Designing a minibinder for cytoplasmic tRNA 2-thiolation protein 1

A phenylalanine ringed by binder side chains marks this site on cytoplasmic tRNA 2-thiolation protein 1 from Sauria. The 92-residue starting binder lays helices over the surrounding nonpolar surface and runs an aspartate-rich loop past several target arginines. All structures and outcomes here are computed, and none has been tested experimentally.

Target sequence: MPAPVLCSSCGVQRAALRRPKTGQALCRECFVAAFEAEVHNTIVAARLFQPGETVAIGASGGKDSTVLAHVLRLLNERHDYGLHLLLLSVDEGIAGYRDDSLAAVRRNRGRLDLLLHIVTYQELYGWSMDRIAHHIGPKNNCTFCGVFRRQALDRGAALLGADKIATGHNADDVAETVLMNFLRGDVGRLRRCAEILTGSEGALPRCKPLKHAYEKEIVLYAYFQGLDYFSTECVYAPNAYRGHARTLLKDLEATRSSAVADLVHSGERLAVRGDIRMPTQGTCQRCSYLSSQPLCKACVLLEGLNRGLPRLAIGKPSRLQKALLNGEKPQDNLQGEEDSRQSSRHLRTIDF

Starting binder: MEYIDAIAEFMRKHMPGFDDEQERELREQYEILMEMLGDDDDDDDDDDDDDGNYNEEAYKDFLEYLKRAFGERFFRLLPRMLERVWEHYLNQ

The two are predicted to dock like this:
């Protein structure tokens, strides 16, 4: 902190910080109030919620989800949103990590007086992440974990009768994703990553109430409010590097405090314009959950695990996916062997 | 019509000193990025990955190249570049 100055908002208290988003010198109390007010404004401007809705808050035990749960409960009471809030956690079955992250979630359940539901990979898939990692080795852990975690949230929220899922994605997350999708030229992903509410075509919608909140401010908010969260990263992401884009965006923020917000805003403007074609939604032939493909990615990966051929499940369309459609479920498609060879494609390497 | 054409066009207009040699190098580095990402990261699932689940290692060398070649000016122009390239791409 620089030499003490007075809070530029109240004019009475000494400034405790310069606000990362604006550079404004604020005391603790004015910062907390501004943070909460801006989350409220995001919610109202985007009309994220309707009275009577049940909202499942994705609760990882990390800083973002912990702040999200605290702020949503507070704002729901303060402004009478009329929401029924639930905490929803995914237990991947990662020894040590799971225990510590879930312990933080359970303490927050008690502090917030919210119901907590935990879905496990073991219950949903018959596999823990520890077992998966033993079978596939370190290179592809993130592919399996990411796909299963996303579907587990959907299935858990549906089981609870939730109307929507709220996740703790912050402005830095959104800006990074906008940058990456812009660089790769993926128009569909670029539009979706900029939207504050996604997945509305028959799937449970997901929303990002912290979309305009800077990561640094989430950390400061959690500190000032004494929130308890777990900060250790997952053991299956040995390259748990936060991305070169994240580092670059933080460097830009240091020279111009609005850089992250500007990029998020640019993405929002573009999302409103598009008649971008989205995949047609259907249901997975195996599990009956929503899928744009005859077999969802989770079912293809799971079948690969169950057959002891997990690498054949990777890719789009994977060799395993084509074989399953032709050998087990397909009716008239006899190109499986040729399509499998043609679909032997580059795979993204995903590390945590 | 490609995304890289739109990026190069923007840089000619807004980046002083951007010449044919720099454009050639940019296009070469972009091709390396596309090869590392591969054509198979199109997402056919109903929920596109909006969590930032992407191949960060593939982007590493390209981002380092952009910083080395153009400094932070490229990245300070990103919001404008995103909007201009996007408008060009959509108006095809």
């Amino acid at each position: 902190m620089p030499a003490p100055v007075l809070c530029s908002s109240c004019g009475v208290q000494r400034a405790a910080l310069r606000r990362p988003k604006t550079g404004q010198a604020l005391c603790r109390e004015c910062f907390v109030a501004a943070f909460e007010a801006e989350v409220h404004n995001t919610i109202v401007a985007a009309r994220l919620f309707q009275p009577g809705e049940t909202v499942a808050i994705g609760a990882s035990g990390g800083k973002d989800s912990t702040v999200l749960a605290h702020v949503l409960r507070l704002l729901n009471e303060r402004h009478d949103y009329g929401l029924h809030l639930l905490l929803l956690s995914v237990d991947e079955g990662i020894a040590g990590y799971r225990d510590d992250s879930l312990a933080a979630v359970r303490r927050n359940r008690g502090r917030l007086d919210l119901l907590l539901h935990i879905v496990t990979y073991q219950e949903l898939y018959g596999w823990s992440m520890d077992r998966i990692a033993h079978h596939i080795g370190p290179k592809n852990n993130c592919t399996f974990c990411g796909v299963f975690r996303r579907q587990a949230l959907d299935r858990g929220a549906a089981l609870l009768g939730a109307d929507k899922i709220a996740t703790g994605h912050n402005a830095d997350d959104v800006a990074e994703t906008v940058l990456m999708n812009f660089l790769r030229g993926d128009v569909g992903r670029l539009r979706r990553c900029a939207e504050i509410l996604t997945g509305s075509e028959g799937a449970l919608p997901r929303c990002k109430p912290l979309k305009h909140a800077y990561e640094k401010e989430i950390v400061l908010y959690a500190y000032f409010q004494g929130l308890d969260y777990f900060s250790t990263e997952c053991v299956y992401a040995p390259n748990a590097y936060r991305g070169h884009a994240r580092t670059l965006l933080k460097d830009l923020e240091a020279t111009r405090s609005s850089a992250v917000a500007d990029l998020v805003h640019s993405g929002e403007r573009l999302a409103v314009r598009g008649d971008i074609r989205m995949p047609t939604q259907g249901t997975c032939q195996r599990c009956s959950y929503l899928s744009s493909q005859p077999l969802c990615k989770a079912c293809v990966l799971l079948e690969g695990l169950n057959r002891g051929l997990p690498r054949l499940a990777i890719g789009k369309p994977s060799r395993l996916q084509k074989a399953l459609l032709n050998g087990e479920k397909p009716q008239d498609n006899l190109q499986g062997e040729e399509d499998s060879r043609q679909s032997s494609r580059h795979l993204r390497t995903i590390d945590f | 019509m490609e995304y890289i054409d739109a990026i190069a066009e923007f840089m000619r207009k807004h980046m002083p000193g951007f010449d044919d040699e720099q454009e050639r190098e940019l296009r070469e580095q972009y091709e390396i990025l596309m090869e590392m990402l591969g054509d198979d990261d199109d997402d056919d699932d109903d929920d596109d990955d909006d969590d930032g689940n992407y191949n960060e290692e593939a982007y590493k060398d390209f981002l380092e190249y952009l910083k080395r070649a153009f400094g932070e000016r490229f990245f300070r122009l990103l919001p404008r570049m995103l909007e201009r390239v996007w408008e060009h791409y959509l108006n095809q």

Each variant makes substitutions in the working design, the best binder so far.

1. What happens with G38Y, D51N, P79R and L82F? Gly38 grazes target His346, and the loop's Asp51 pairs with target Arg150 and His169. In helix 4, Pro79 meets target Asp262, and Leu82 meets target Phe182, Ser266 and Leu270.

Prediction: The set is computed to be strongly unfavorable and is dropped. No reliable pose emerges, so lost charge pairing and crowding in helix 4 are only possible explanations.

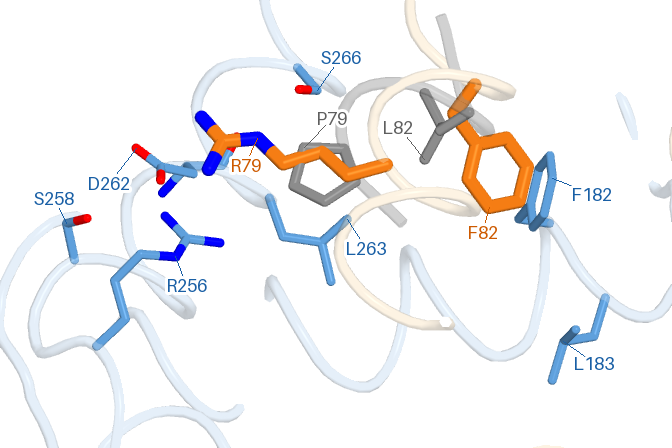
L82F and P79R overlaid on the earlier pose, with old side chains gray, new ones orange and target residues, including Phe182 and Asp262, blue. Only one of the repeated predictions is pictured each time, with dashes for its possible hydrogen bonds; some don't hold up in repeat predictions, and the text doesn't count them.

2. What do D51E and Y59F do? Asp51 forms a salt bridge with target Arg150, while Tyr59 in helix 3 hydrogen-bonds to the backbone of target Met180.

Prediction: Predicted binding is reduced, and the working design stands. The variant cannot be placed confidently. A longer acid may fit poorly, or the missing tyrosine hydroxyl may matter.

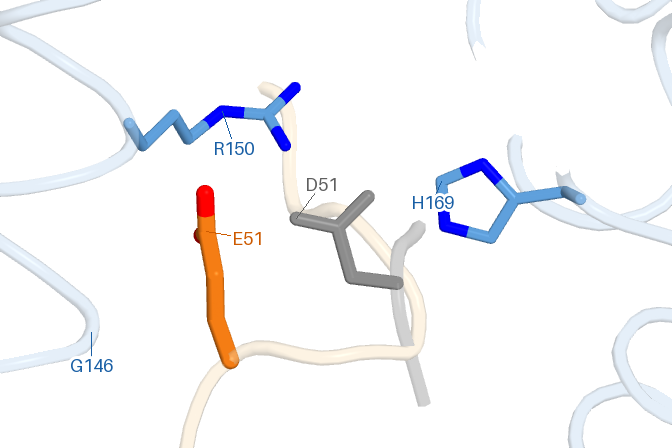
D51E overlaid on the earlier pose beside target Arg150 and His169.

3. How does W86L fare? Trp86 in helix 4 rests against target Val187, Leu190 and Leu270.

Prediction: The substitution is predicted to strengthen binding and is kept. Leu86 trades target Val187 for Phe182. The pose shifts, bringing binder Asp50 to target His169 and binder Leu90 to target Ile276. A smaller nonpolar side chain probably lets the helix settle better.

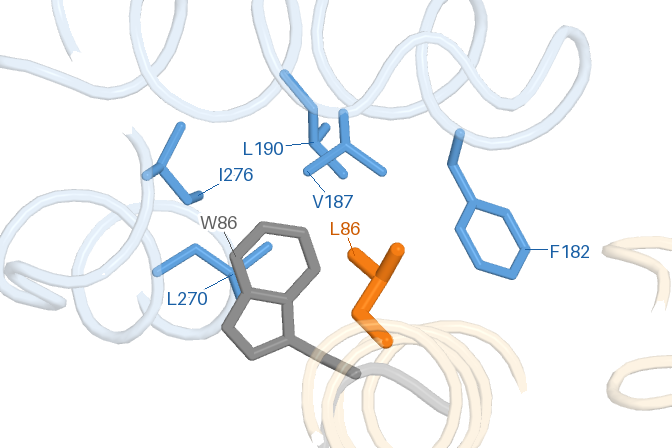
W86L among target Phe182, Leu190 and Leu270.

4. What follows from R76F? Arg76 in helix 4 only brushes target Arg256.

Prediction: Predicted binding is essentially unchanged, and the variant is set aside. Phe76 lies against target Leu252, Thr255 and Arg256, but the binder shifts and its Asp50 and Leu90 lose their recently gained contacts, perhaps cancelling the benefit.

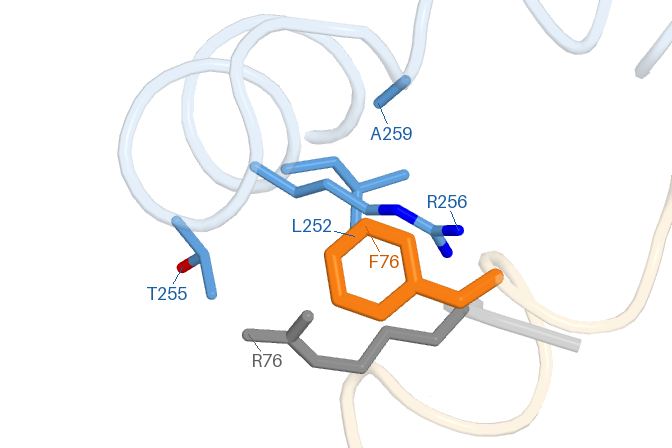
R76F beside target Leu252, Thr255 and Arg256.

5. What about E72L with L90F, both in helix 4? Glu72 skims target Asp251, Leu252 and Thr255, while Leu90 contacts target Val187, Arg273 and Ile276.

Prediction: The pair is predicted to be neutral and is not kept. In a shifted pose, Leu72 makes only glancing contact and Phe90 retains just target Val187, so the added nonpolar surface seems little used.

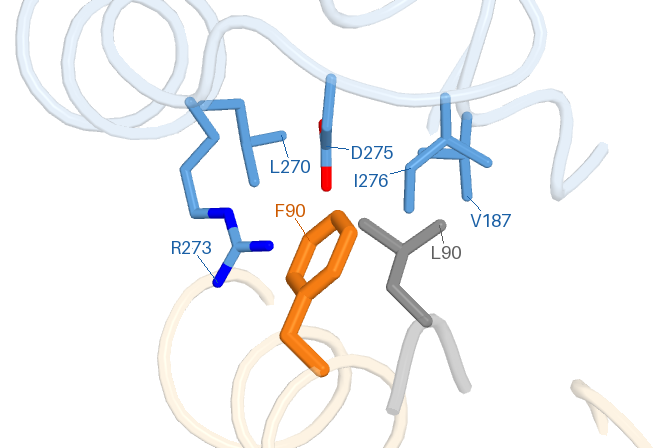
L90F near target Val187, Arg273 and Ile276.

6. How does the loop respond to D50L, N53Y and Y54W? Asp50 hydrogen-bonds to target His169, Asn53 has no stable partner, and Tyr54 leans on target Met180.

Prediction: Predicted binding is improved, and all three carry forward. Leu50 nestles among target His169, Asp173, Val174, Thr177 and Lys208. Tyr53 takes over target Met180, while Trp54 hardly engages. Replacing an acid near target Asp173 with nonpolar packing may help, though no substitution is isolated.

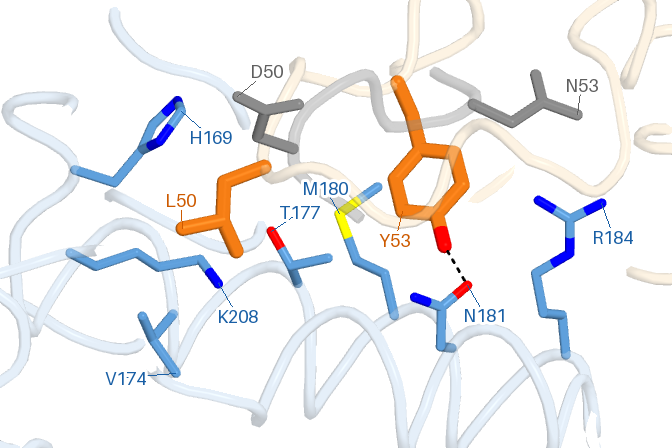
D50L and N53Y with target His169, Val174, Thr177 and Met180.

7. What is the effect of Y53V? The loop's Tyr53 currently sits against target Met180.

Prediction: The change is computed to be neutral, so tyrosine stays. Val53 contacts target Cys142 and Thr143, and binder Trp54 moves onto target Met180, apparently compensating.

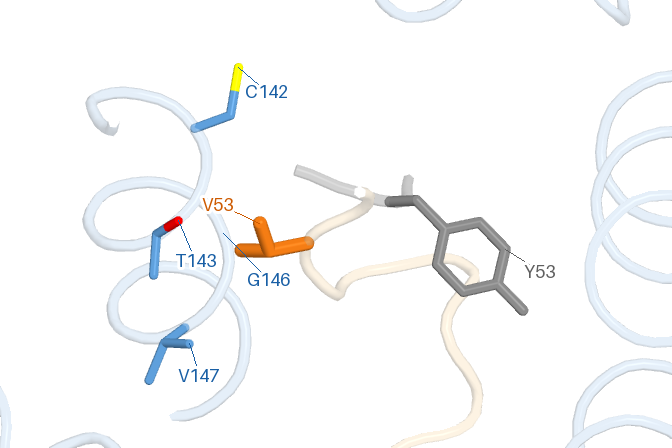
Y53V near target Cys142 and Thr143, with the old binder overlaid on the new pose.

8. What comes of D49G and L82I? The loop's Asp49 hydrogen-bonds to target His169, and Leu82 touches target Phe182, Ser266 and Leu270.

Prediction: Together they are predicted to be beneficial, and both are adopted. The Gly49 backbone bonds to target Arg348, while Ile82 keeps target Phe182 and Ser266. Binder Tyr30 gains a bond to the backbone of target Leu183, and binder Asp47 pairs with target Arg189. Glycine may let the loop rearrange, though isoleucine could also contribute.

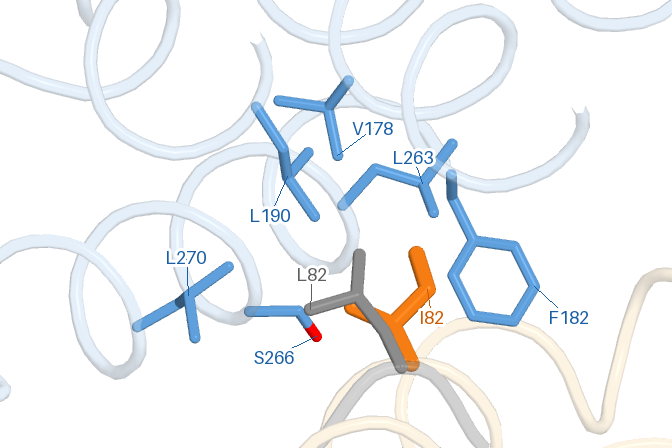
L82I beside target Phe182, Ser266 and Leu270.

9. How do Y53H and W54Y compare with the working design? In the loop, Tyr53 contacts target Cys142, Thr143 and Arg345, and Trp54 contacts target Met180 and Arg348.

Prediction: They leave predicted binding about unchanged and are not retained. His53 still meets target Cys142 and Tyr54 target Met180, suggesting that these contacts tolerate different rings.

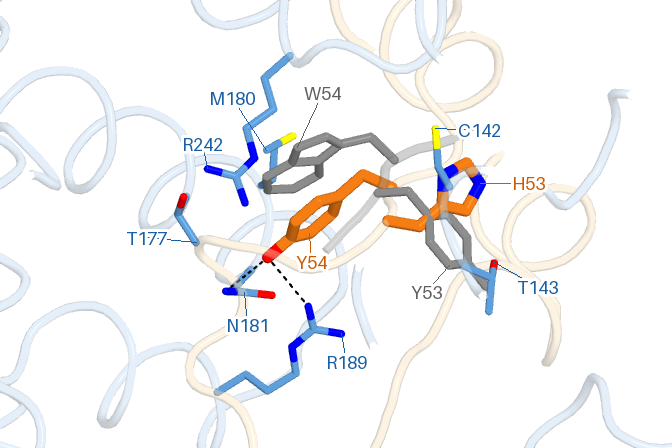
Y53H and W54Y near target Cys142 and Met180.

10. What results from Y30W, G38A, D43G and E72L? In helix 2, Tyr30 bonds to the backbone of target Leu183 and Gly38 has no lasting contact. The loop's Asp43 grazes target Lys297 and Lys316, and Glu72 grazes target Leu252 and Thr255.

Prediction: The combination is computed to be favorable and becomes the working design. Trp30 preserves the backbone bond, while Ala38 and Leu72 make little or no contact. The Gly43 backbone bonds to target Lys316, and binder Asp41 switches its salt bridge from target Arg184 to Lys297. Loop flexibility is a plausible cause, but the credit cannot be divided.

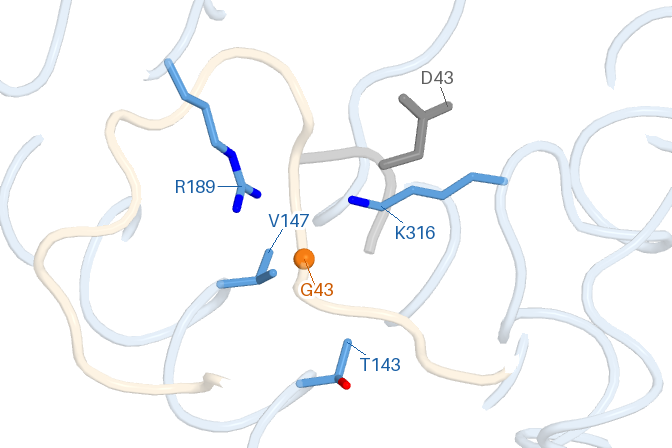
D43G near target Arg189 and Lys316, with the old binder overlaid on the new pose.

11. Where do D40S, R76F and E83P lead? The loop's Asp40 has no stable partner. In helix 4, Arg76 now touches target Leu252, and Glu83 forms a salt bridge with target Arg269.

Prediction: This variant is predicted to strengthen binding and is carried forward. Phe76 again covers target Leu252, Thr255 and Arg256, and binder Leu72 joins it on Leu252. Ser40 stays unengaged, and Pro83 gives up the salt bridge, merely brushing target Ser266. Because R76F alone is neutral in variant 4, the gain may depend on nearby Leu72 or on the accompanying substitutions.

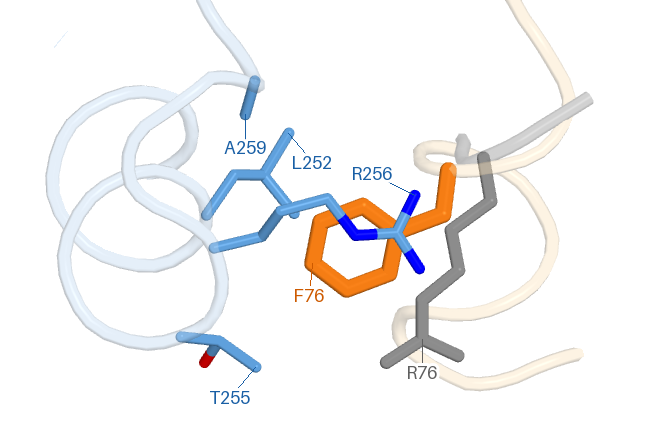
R76F with target Leu252, Thr255, Arg256 and Ala259.

12. What happens with E35S, E57D and V85Y? Glu35 in helix 2 and Glu57 in helix 3 lack persistent contacts, while Val85 in helix 4 rests on target Phe182.

Prediction: The set is predicted to be deleterious and is dropped. None of the new side chains holds a target contact. Tyrosine may be too large for valine's place, although the other substitutions could also destabilize their helices.

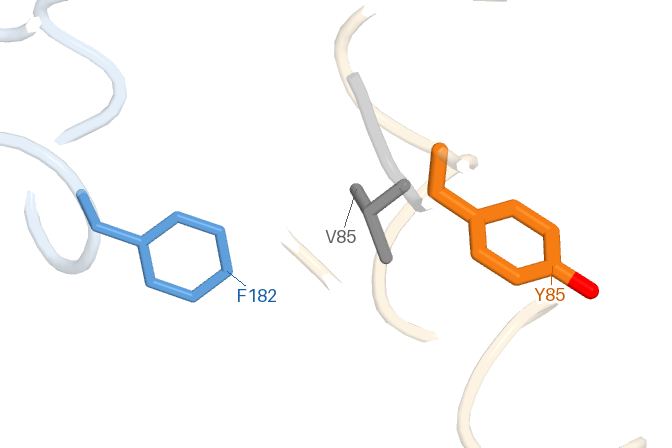
V85Y beside target Phe182.

13. How do Y53W, E56A and F75V fare? Tyr53 touches target Cys142. Glu56 in helix 3 lies near the like-charged target Glu176, contacts target Tyr241 and Gly243, and bonds to the backbone of target His244. Phe75 in helix 4 meets target Leu248 and Leu252.

Prediction: These substitutions are predicted to weaken binding and are not kept. Trp53 adds target Tyr241, Ala56 touches only target Ala240, and Val75 reaches the same leucines with a smaller surface. The lost hydrogen bond and thinner packing may outweigh any relief of charge repulsion.

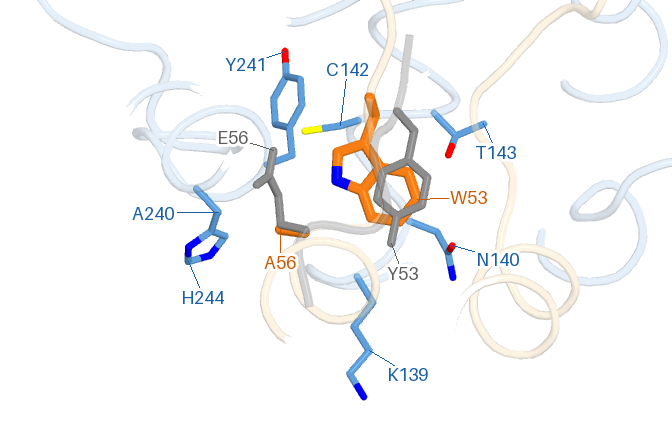
E56A and Y53W near target Cys142, Ala240, Tyr241 and His244.

The best design overall is variant 11, whose predicted binding is greatly improved over the start and whose interface is modelled with confidence.

Final binder: MEYIDAIAEFMRKHMPGFDDEQERELREQWEILMEMLADSDDGDDDDDGLDGYWNEEAYKDFLEYLKRAFGLRFFFLLPRMIPRVLEHYLNQ

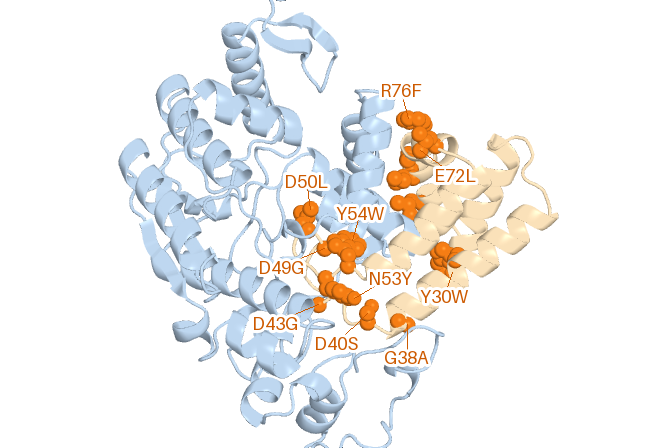
The final complex, with the target pale blue, the binder pale orange and side chains that differ from the start as orange spheres.

What does this target want from a binder? The predictions favor a nonpolar collar around target Phe182, supplied by binder Tyr3, Ile7, Leu78, Met81, Ile82 and Val85, with leucine preferred to tryptophan at nearby position 86. Binder Leu72, Phe75 and Phe76 cover a second patch around target Leu252, and binder Leu50 fits beside target Val174.

They also favor an acidic loop, with glycines at 43 and 49, facing the target's arginines and lysines. The best design keeps binder Asp51 paired with target Arg150, and uses binder Trp30, Glu56 and Tyr59 to hydrogen-bond to the target backbone. Binder positions 53 and 54 appear tolerant. The predictions argue against aromatic bulk at 82 or 85, arginine at 79, shrinking Phe75, and disturbing the polar contacts at 51, 56 and 59, though each of these cautions rests on substitutions made in combination.